The target was an AAA family ATPase from Bacillales.

Target sequence: MNNVYVITGPAGVGKSTVSKALSKRLENSAYISGDDLYHMHINGKQAPWDEQGTQLTWQHILSLTLNFLEAGCDVVIDYIAFPNEAAWLKKKLGENVNFSYIVLWTDEKTLIERDKMRQPDHQMGERSLELLNDFKNKELLWKAILETGDRPKINTELIVDEVLLGDRFKWGM

Starting minibinder sequence: QMSPGESRRRRKFMREMLREAQEQYEAGELEPEVRLLYIAIFEHMARVFDDPELDEFLAKLKQ

Every structure and outcome described here came from computation, and no affinity was measured.

## Mutant 1: Phe13Asn and Met45Phe

Phe13, in the binder's first helix, lay against target Gly9, Pro10, Ile80, Phe82, Val103 and Trp105. Met45, in its second helix, touched target Trp105. Compared with the starting design, the mutant showed a large loss of predicted affinity and was dropped. It could not be placed reliably on the target. A small polar amide probably suited this nonpolar patch poorly, though either edit could have contributed.

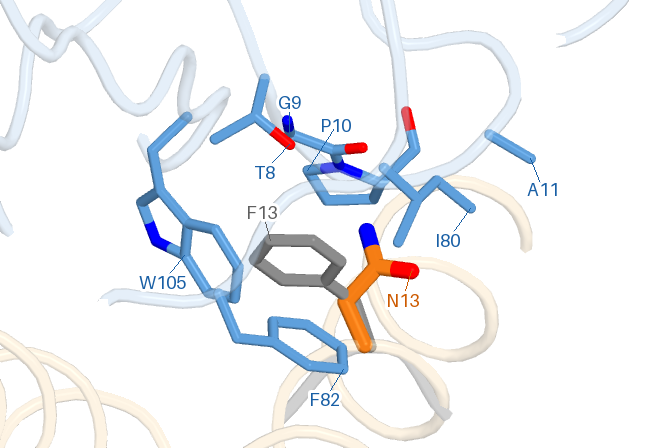
Phe13Asn overlaid on the earlier pose, with the old side chain gray, the new one orange, and target residues including Pro10, Phe82 and Trp105 blue. Here and below, any dashes link polar atoms that lie close in one sampled model; a bond that most other predictions lack is treated as absent in the text.

## Mutant 2: Met17Tyr and Leu37Arg

Binder Met17, in the first helix, touched target Phe82 and Pro83, while Leu37, in the second, met target Pro83, Tyr101 and Trp171. Against the start, still the working design, this pair lost heavily on predicted affinity. Tyr17 hydrogen-bonded to target Tyr101 and the Ala81 backbone, but Arg37 lost target Tyr101 and Phe13 lost target Phe82. Crowding, or a charge in nonpolar surroundings, may have outweighed the new bonds.

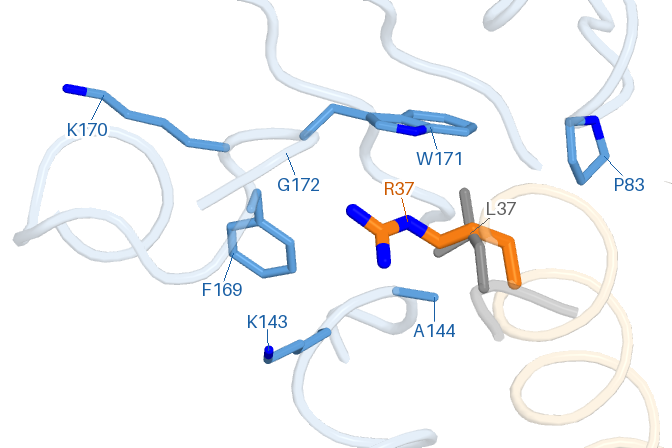
Leu37Arg beside target Pro83, Lys170 and Trp171.

## Mutant 3: Ser7Arg

Ser7, in the binder's first helix, had no lasting contact with the target. Here arginine raised predicted binding and joined the working design. Arg7 found no steady partner either, so the contacts did not explain the gain.

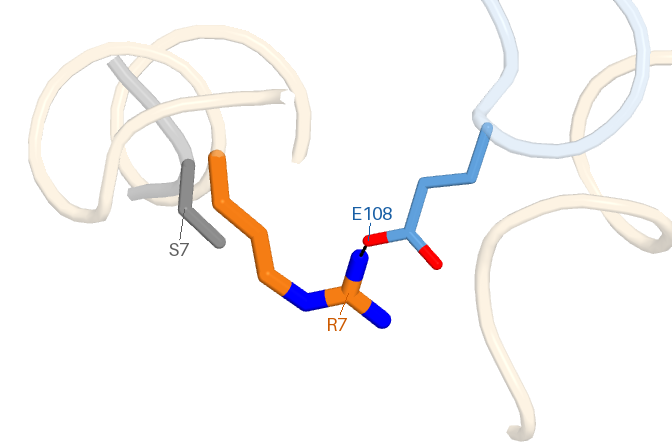
Ser7Arg with target Glu108.

## Mutant 4: Phe13Val and Arg47Lys

Binder Phe13 covered the nonpolar patch, and Arg47, in the second helix, formed a salt bridge with target Asp107. The mutant was predicted to stick far less well than the working design. No dependable pose emerged. Because lysine kept the positive charge, shrinking the ring to valine seemed the likelier cause.

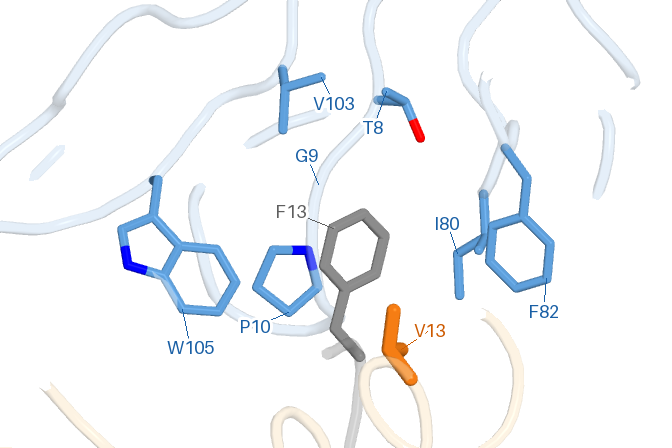
Phe13Val among target Pro10, Ile80, Phe82 and Trp105.

## Mutant 5: Tyr38Phe

Tyr38, in the binder's second helix, rested on target Pro83 and hydrogen-bonded to Asn84. The mutant's computed affinity appeared about the same as that of the working design, which kept tyrosine. Phe38 touched target Phe82, Pro83 and Asn84, suggesting that ring packing could make up for the missing hydroxyl.

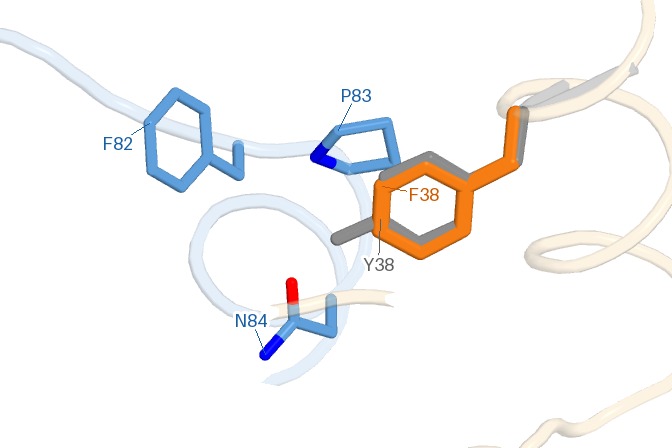
Tyr38Phe by target Phe82, Pro83 and Asn84, with the old binder overlaid on the new pose.

## Mutant 6: Gln24His and Val34Met

Binder Gln24, in the first helix, touched target Asn84, and Val34, in the second, touched target Pro83 and Asn84. Relative to the working design, predicted affinity fell sharply. His24 kept its partner, but Met34 now met target Pro83, Ala87 and Trp171. The binder shifted, and its Glu20 lost all contact with target Asn84. The longer methionine may have displaced the helices, although it was not tested alone.

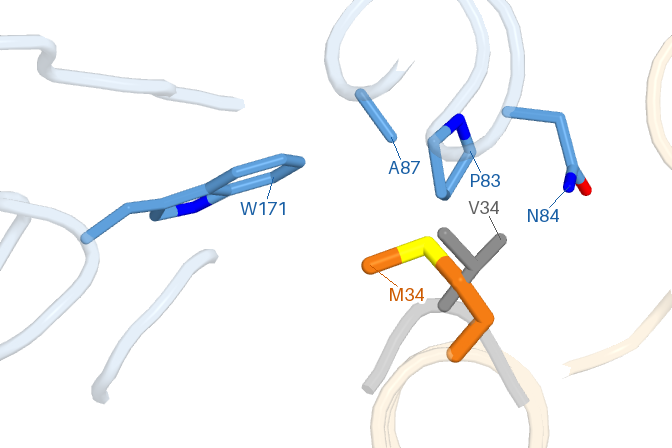
Val34Met with target Pro83, Asn84, Ala87 and Trp171.

## Mutant 7: Phe13Val and Leu37Trp

Binder Phe13 sat on the patch around target Ile80, and binder Leu37 lay among target Pro83, Tyr101 and Trp171. This mutant lost to the working design by a wide margin in predicted affinity. Its placement was uncertain. Underfilling one site and overfilling the other were both plausible faults.

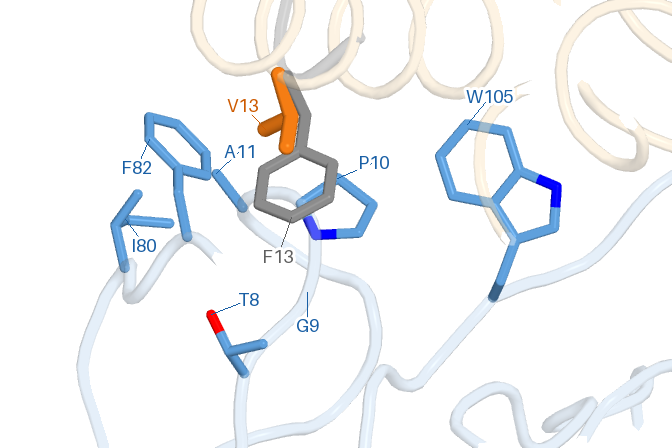
Phe13Val overlaid on the earlier pose, near target Pro10, Ile80 and Phe82.

## Mutant 8: Phe13Asn

This time only binder Phe13 changed, removing the ring between target Pro10, Phe82 and Trp105. The edit greatly lowered predicted binding and left no trustworthy pose. It was thus enough to produce a loss like that of Mutant 1, probably because asparagine could not cover a broad hydrophobic surface.

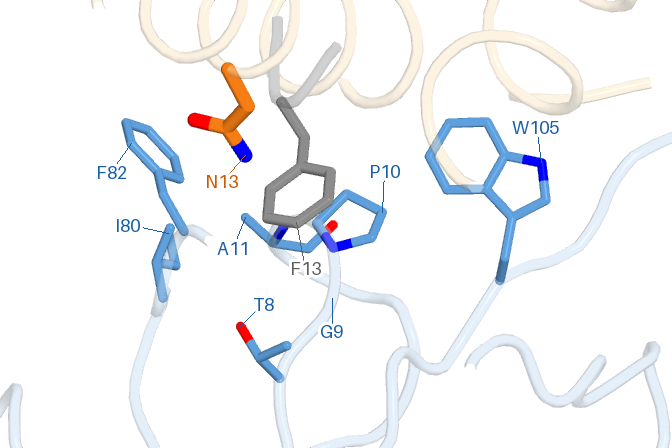
Phe13Asn among target Pro10, Ile80, Phe82 and Trp105.

## Mutant 9: Glu33Lys and Tyr38Ile

In the binder's second helix, Glu33 only grazed target Trp171, while Tyr38 engaged target Pro83 and Asn84. The binder bearing both edits was expected to hold on much more weakly than the working design. With no reliable pose, the cause stayed open. Losing the ring that Tyr38Phe had preserved was one candidate, and the charge reversal another.

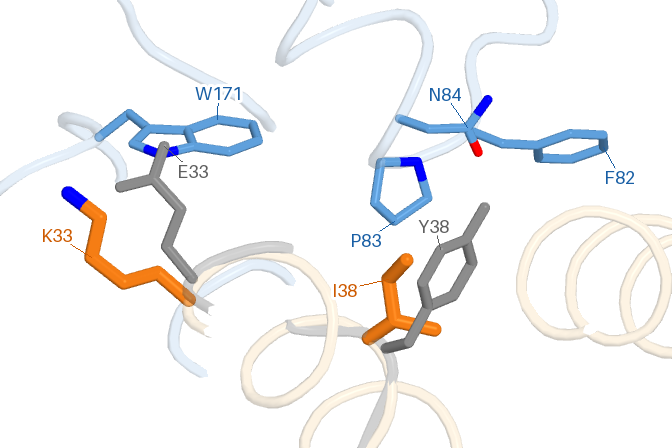
Tyr38Ile and Glu33Lys overlaid on the earlier pose, with target Pro83, Asn84 and Trp171.

## Mutant 10: Arg9Ser and Arg10Phe

In the binder's first helix, Arg9 touched target Ala11 and hydrogen-bonded to its backbone, while Arg10 lay on target Pro10 and Trp105. Modelled affinity came out higher than the working design's, and both edits were carried forward. In a shifted pose, Ser9 kept the hydrogen bond, and Phe10 met target Pro10, Val13, Trp105 and Thr106. A flat ring plausibly suited this largely nonpolar surface better than a flexible charged chain, though the two edits were not separated.

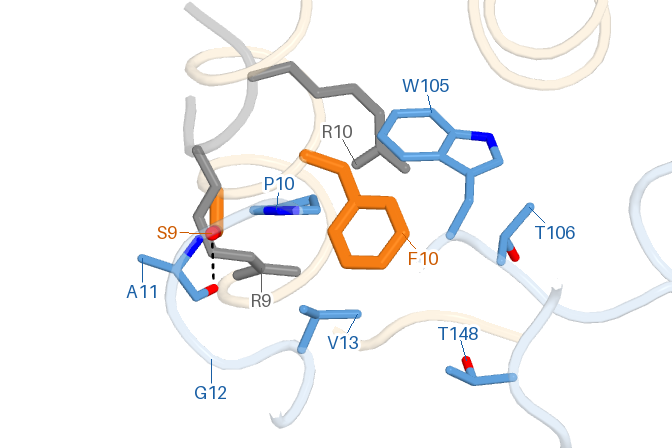
Arg10Phe and Arg9Ser with target Pro10, Ala11, Val13 and Trp105.

## Mutant 11: Phe13Met and His44Met

Binder Phe13 still filled its patch, and His44, in the second helix, touched target Ile145. The mutant showed a steep loss of predicted affinity against the working design. Met44 reached target Trp105, Phe135, Leu141 and Ile145, but Met13 gave up target Gly9, Ile80 and Val103. The binder moved, breaking its Ser9 hydrogen bond. Added packing elsewhere apparently could not replace the ring.

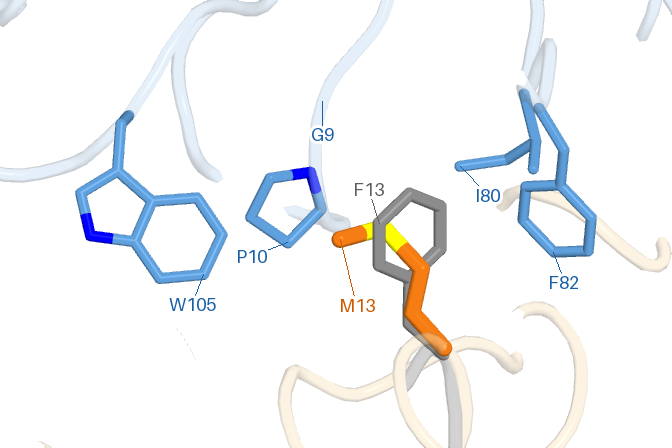
Phe13Met by target Pro10, Phe82 and Trp105, with the old binder overlaid on the new pose.

## Mutant 12: Glu20Arg and Leu36Glu

Binder Glu20, in the first helix, touched target Phe82 near the like-charged Glu85. Binder Leu36, in the second, touched target Phe135. Against the working design, the pair lost on predicted affinity. In an altered pose, Arg20 formed a salt bridge with target Glu85, while Glu36 had no stable contact. The lost hydrophobic packing may have cost more than the salt bridge returned.

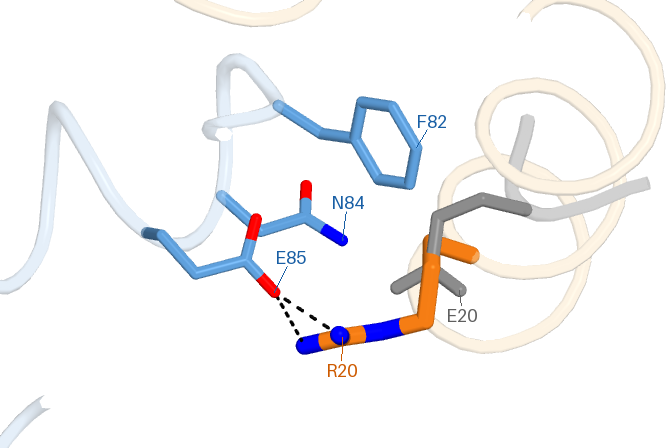
Glu20Arg with target Phe82, Asn84 and Glu85.

## Mutant 13: Ser9Ala and Met45Ile

Binder Ser9 hydrogen-bonded to the backbone of target Ala11, and binder Met45 leaned on target Trp105. Here the edits lowered predicted binding and were discarded. Both new residues touched the same partners, but the pose moved and the hydrogen bond disappeared. The missing hydroxyl was a likely cause, though branched isoleucine might also have fitted less well.

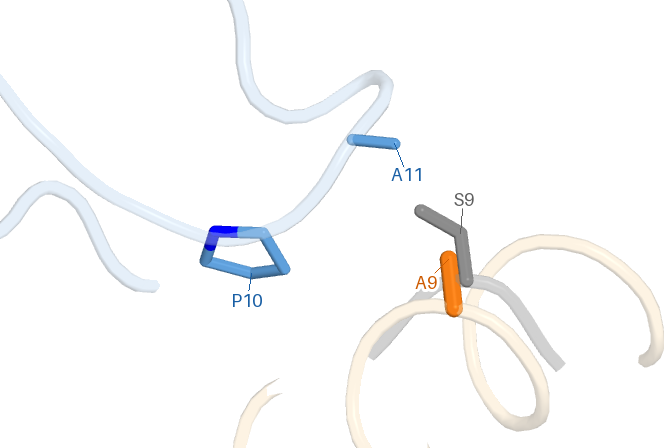
Ser9Ala beside target Pro10 and Ala11.

## Mutant 14: Phe10Val

Binder Phe10 spanned target Pro10, Val13, Trp105 and Thr106. With valine there, the binder was predicted to stick less well than the working design. Val10 reached only target Pro10 and Trp105, suggesting that the site needed breadth as well as hydrophobicity.

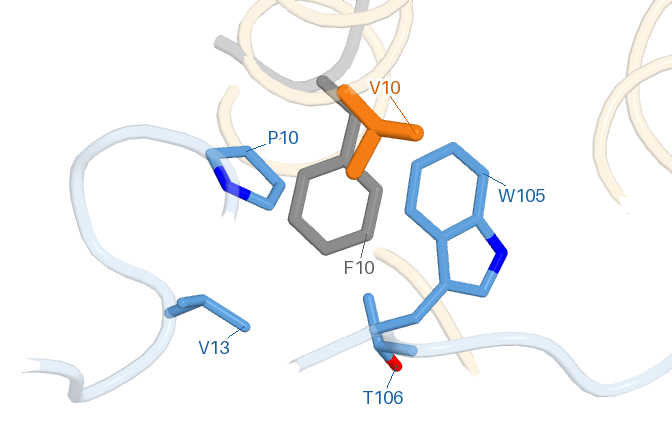
Phe10Val with target Pro10, Val13, Trp105 and Thr106.

## Mutant 15: Glu20Ala and Ala40Lys

Binder Glu20 lay on target Phe82 near Glu85, and Ala40, in the binder's second helix, just brushed target Ile145. Computed affinity seemed essentially unchanged, and the working design stayed as it was. Ala20 still touched target Phe82, while Lys40 made no consistent contact. Relieving the charge repulsion apparently offered little, unless the two edits cancelled out.

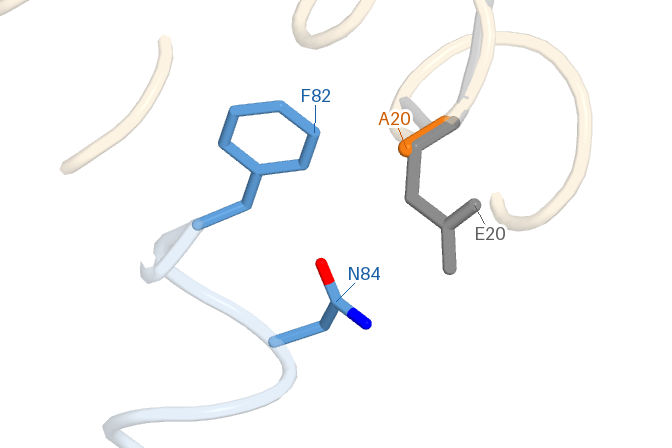
Glu20Ala by target Phe82 and Asn84, with the old binder overlaid on the new pose.

## Mutant 16: Phe10Tyr and Glu33Tyr

Binder Phe10 covered target Pro10, Val13, Trp105 and Thr106, and binder Glu33 now touched and hydrogen-bonded to target Trp171. Compared with the working design, the mutant gained predicted affinity, and both edits were kept. Tyr10 retained every partner except target Val13. Tyr33 lay against target Trp171 and Gly172, hydrogen-bonding to the latter's backbone, and binder Glu43 and His44 picked up contacts with target Leu141. The added aromatic packing may have helped, but neither edit could be credited alone.

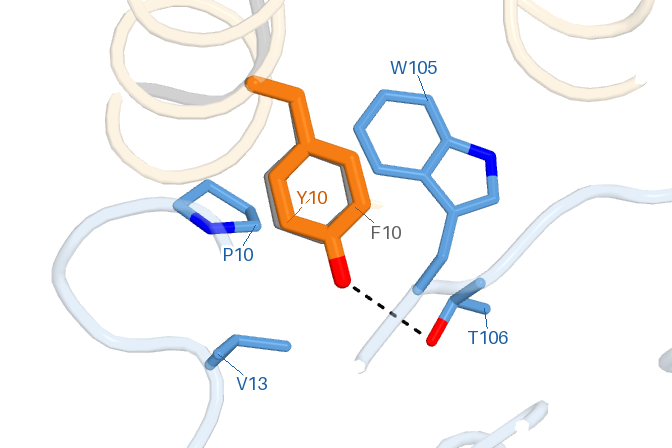
Phe10Tyr with target Pro10, Val13, Trp105 and Thr106.

## What the predictions favored

Mutant 16 was the best design overall, with far better predicted binding than the start. Its net edits were Ser7Arg, Arg9Ser, Arg10Tyr and Glu33Tyr.

Final sequence: QMSPGERRSYRKFMREMLREAQEQYEAGELEPYVRLLYIAIFEHMARVFDDPELDEFLAKLKQ

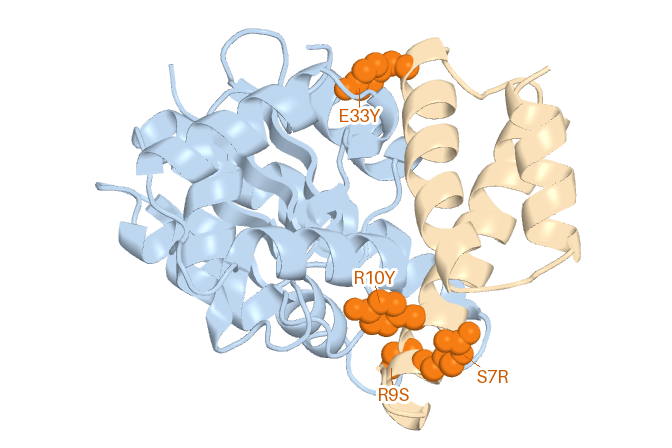
The final complex, with the target pale blue, the binder pale orange and side chains that differ from the start as orange spheres.

Above all, the predictions favored phenylalanine at binder position 13, on the nonpolar patch around target Pro10, Ile80 and Phe82. They also preferred an aromatic ring at position 10, against target Trp105, and, for unexplained reasons, arginine at 7. Evidence mostly from paired edits pointed to a hydrogen-bonding side chain at 9, tyrosine at 33 beside target Trp171, and binder Met17, Val34, Leu37 and a ring at 38 around target Pro83.

The predictions argued against giving up the ring at 13 or shrinking the one at 10. Less certainly, they disfavored extra bulk or charge around target Pro83, and trading hydrophobic packing for a salt bridge.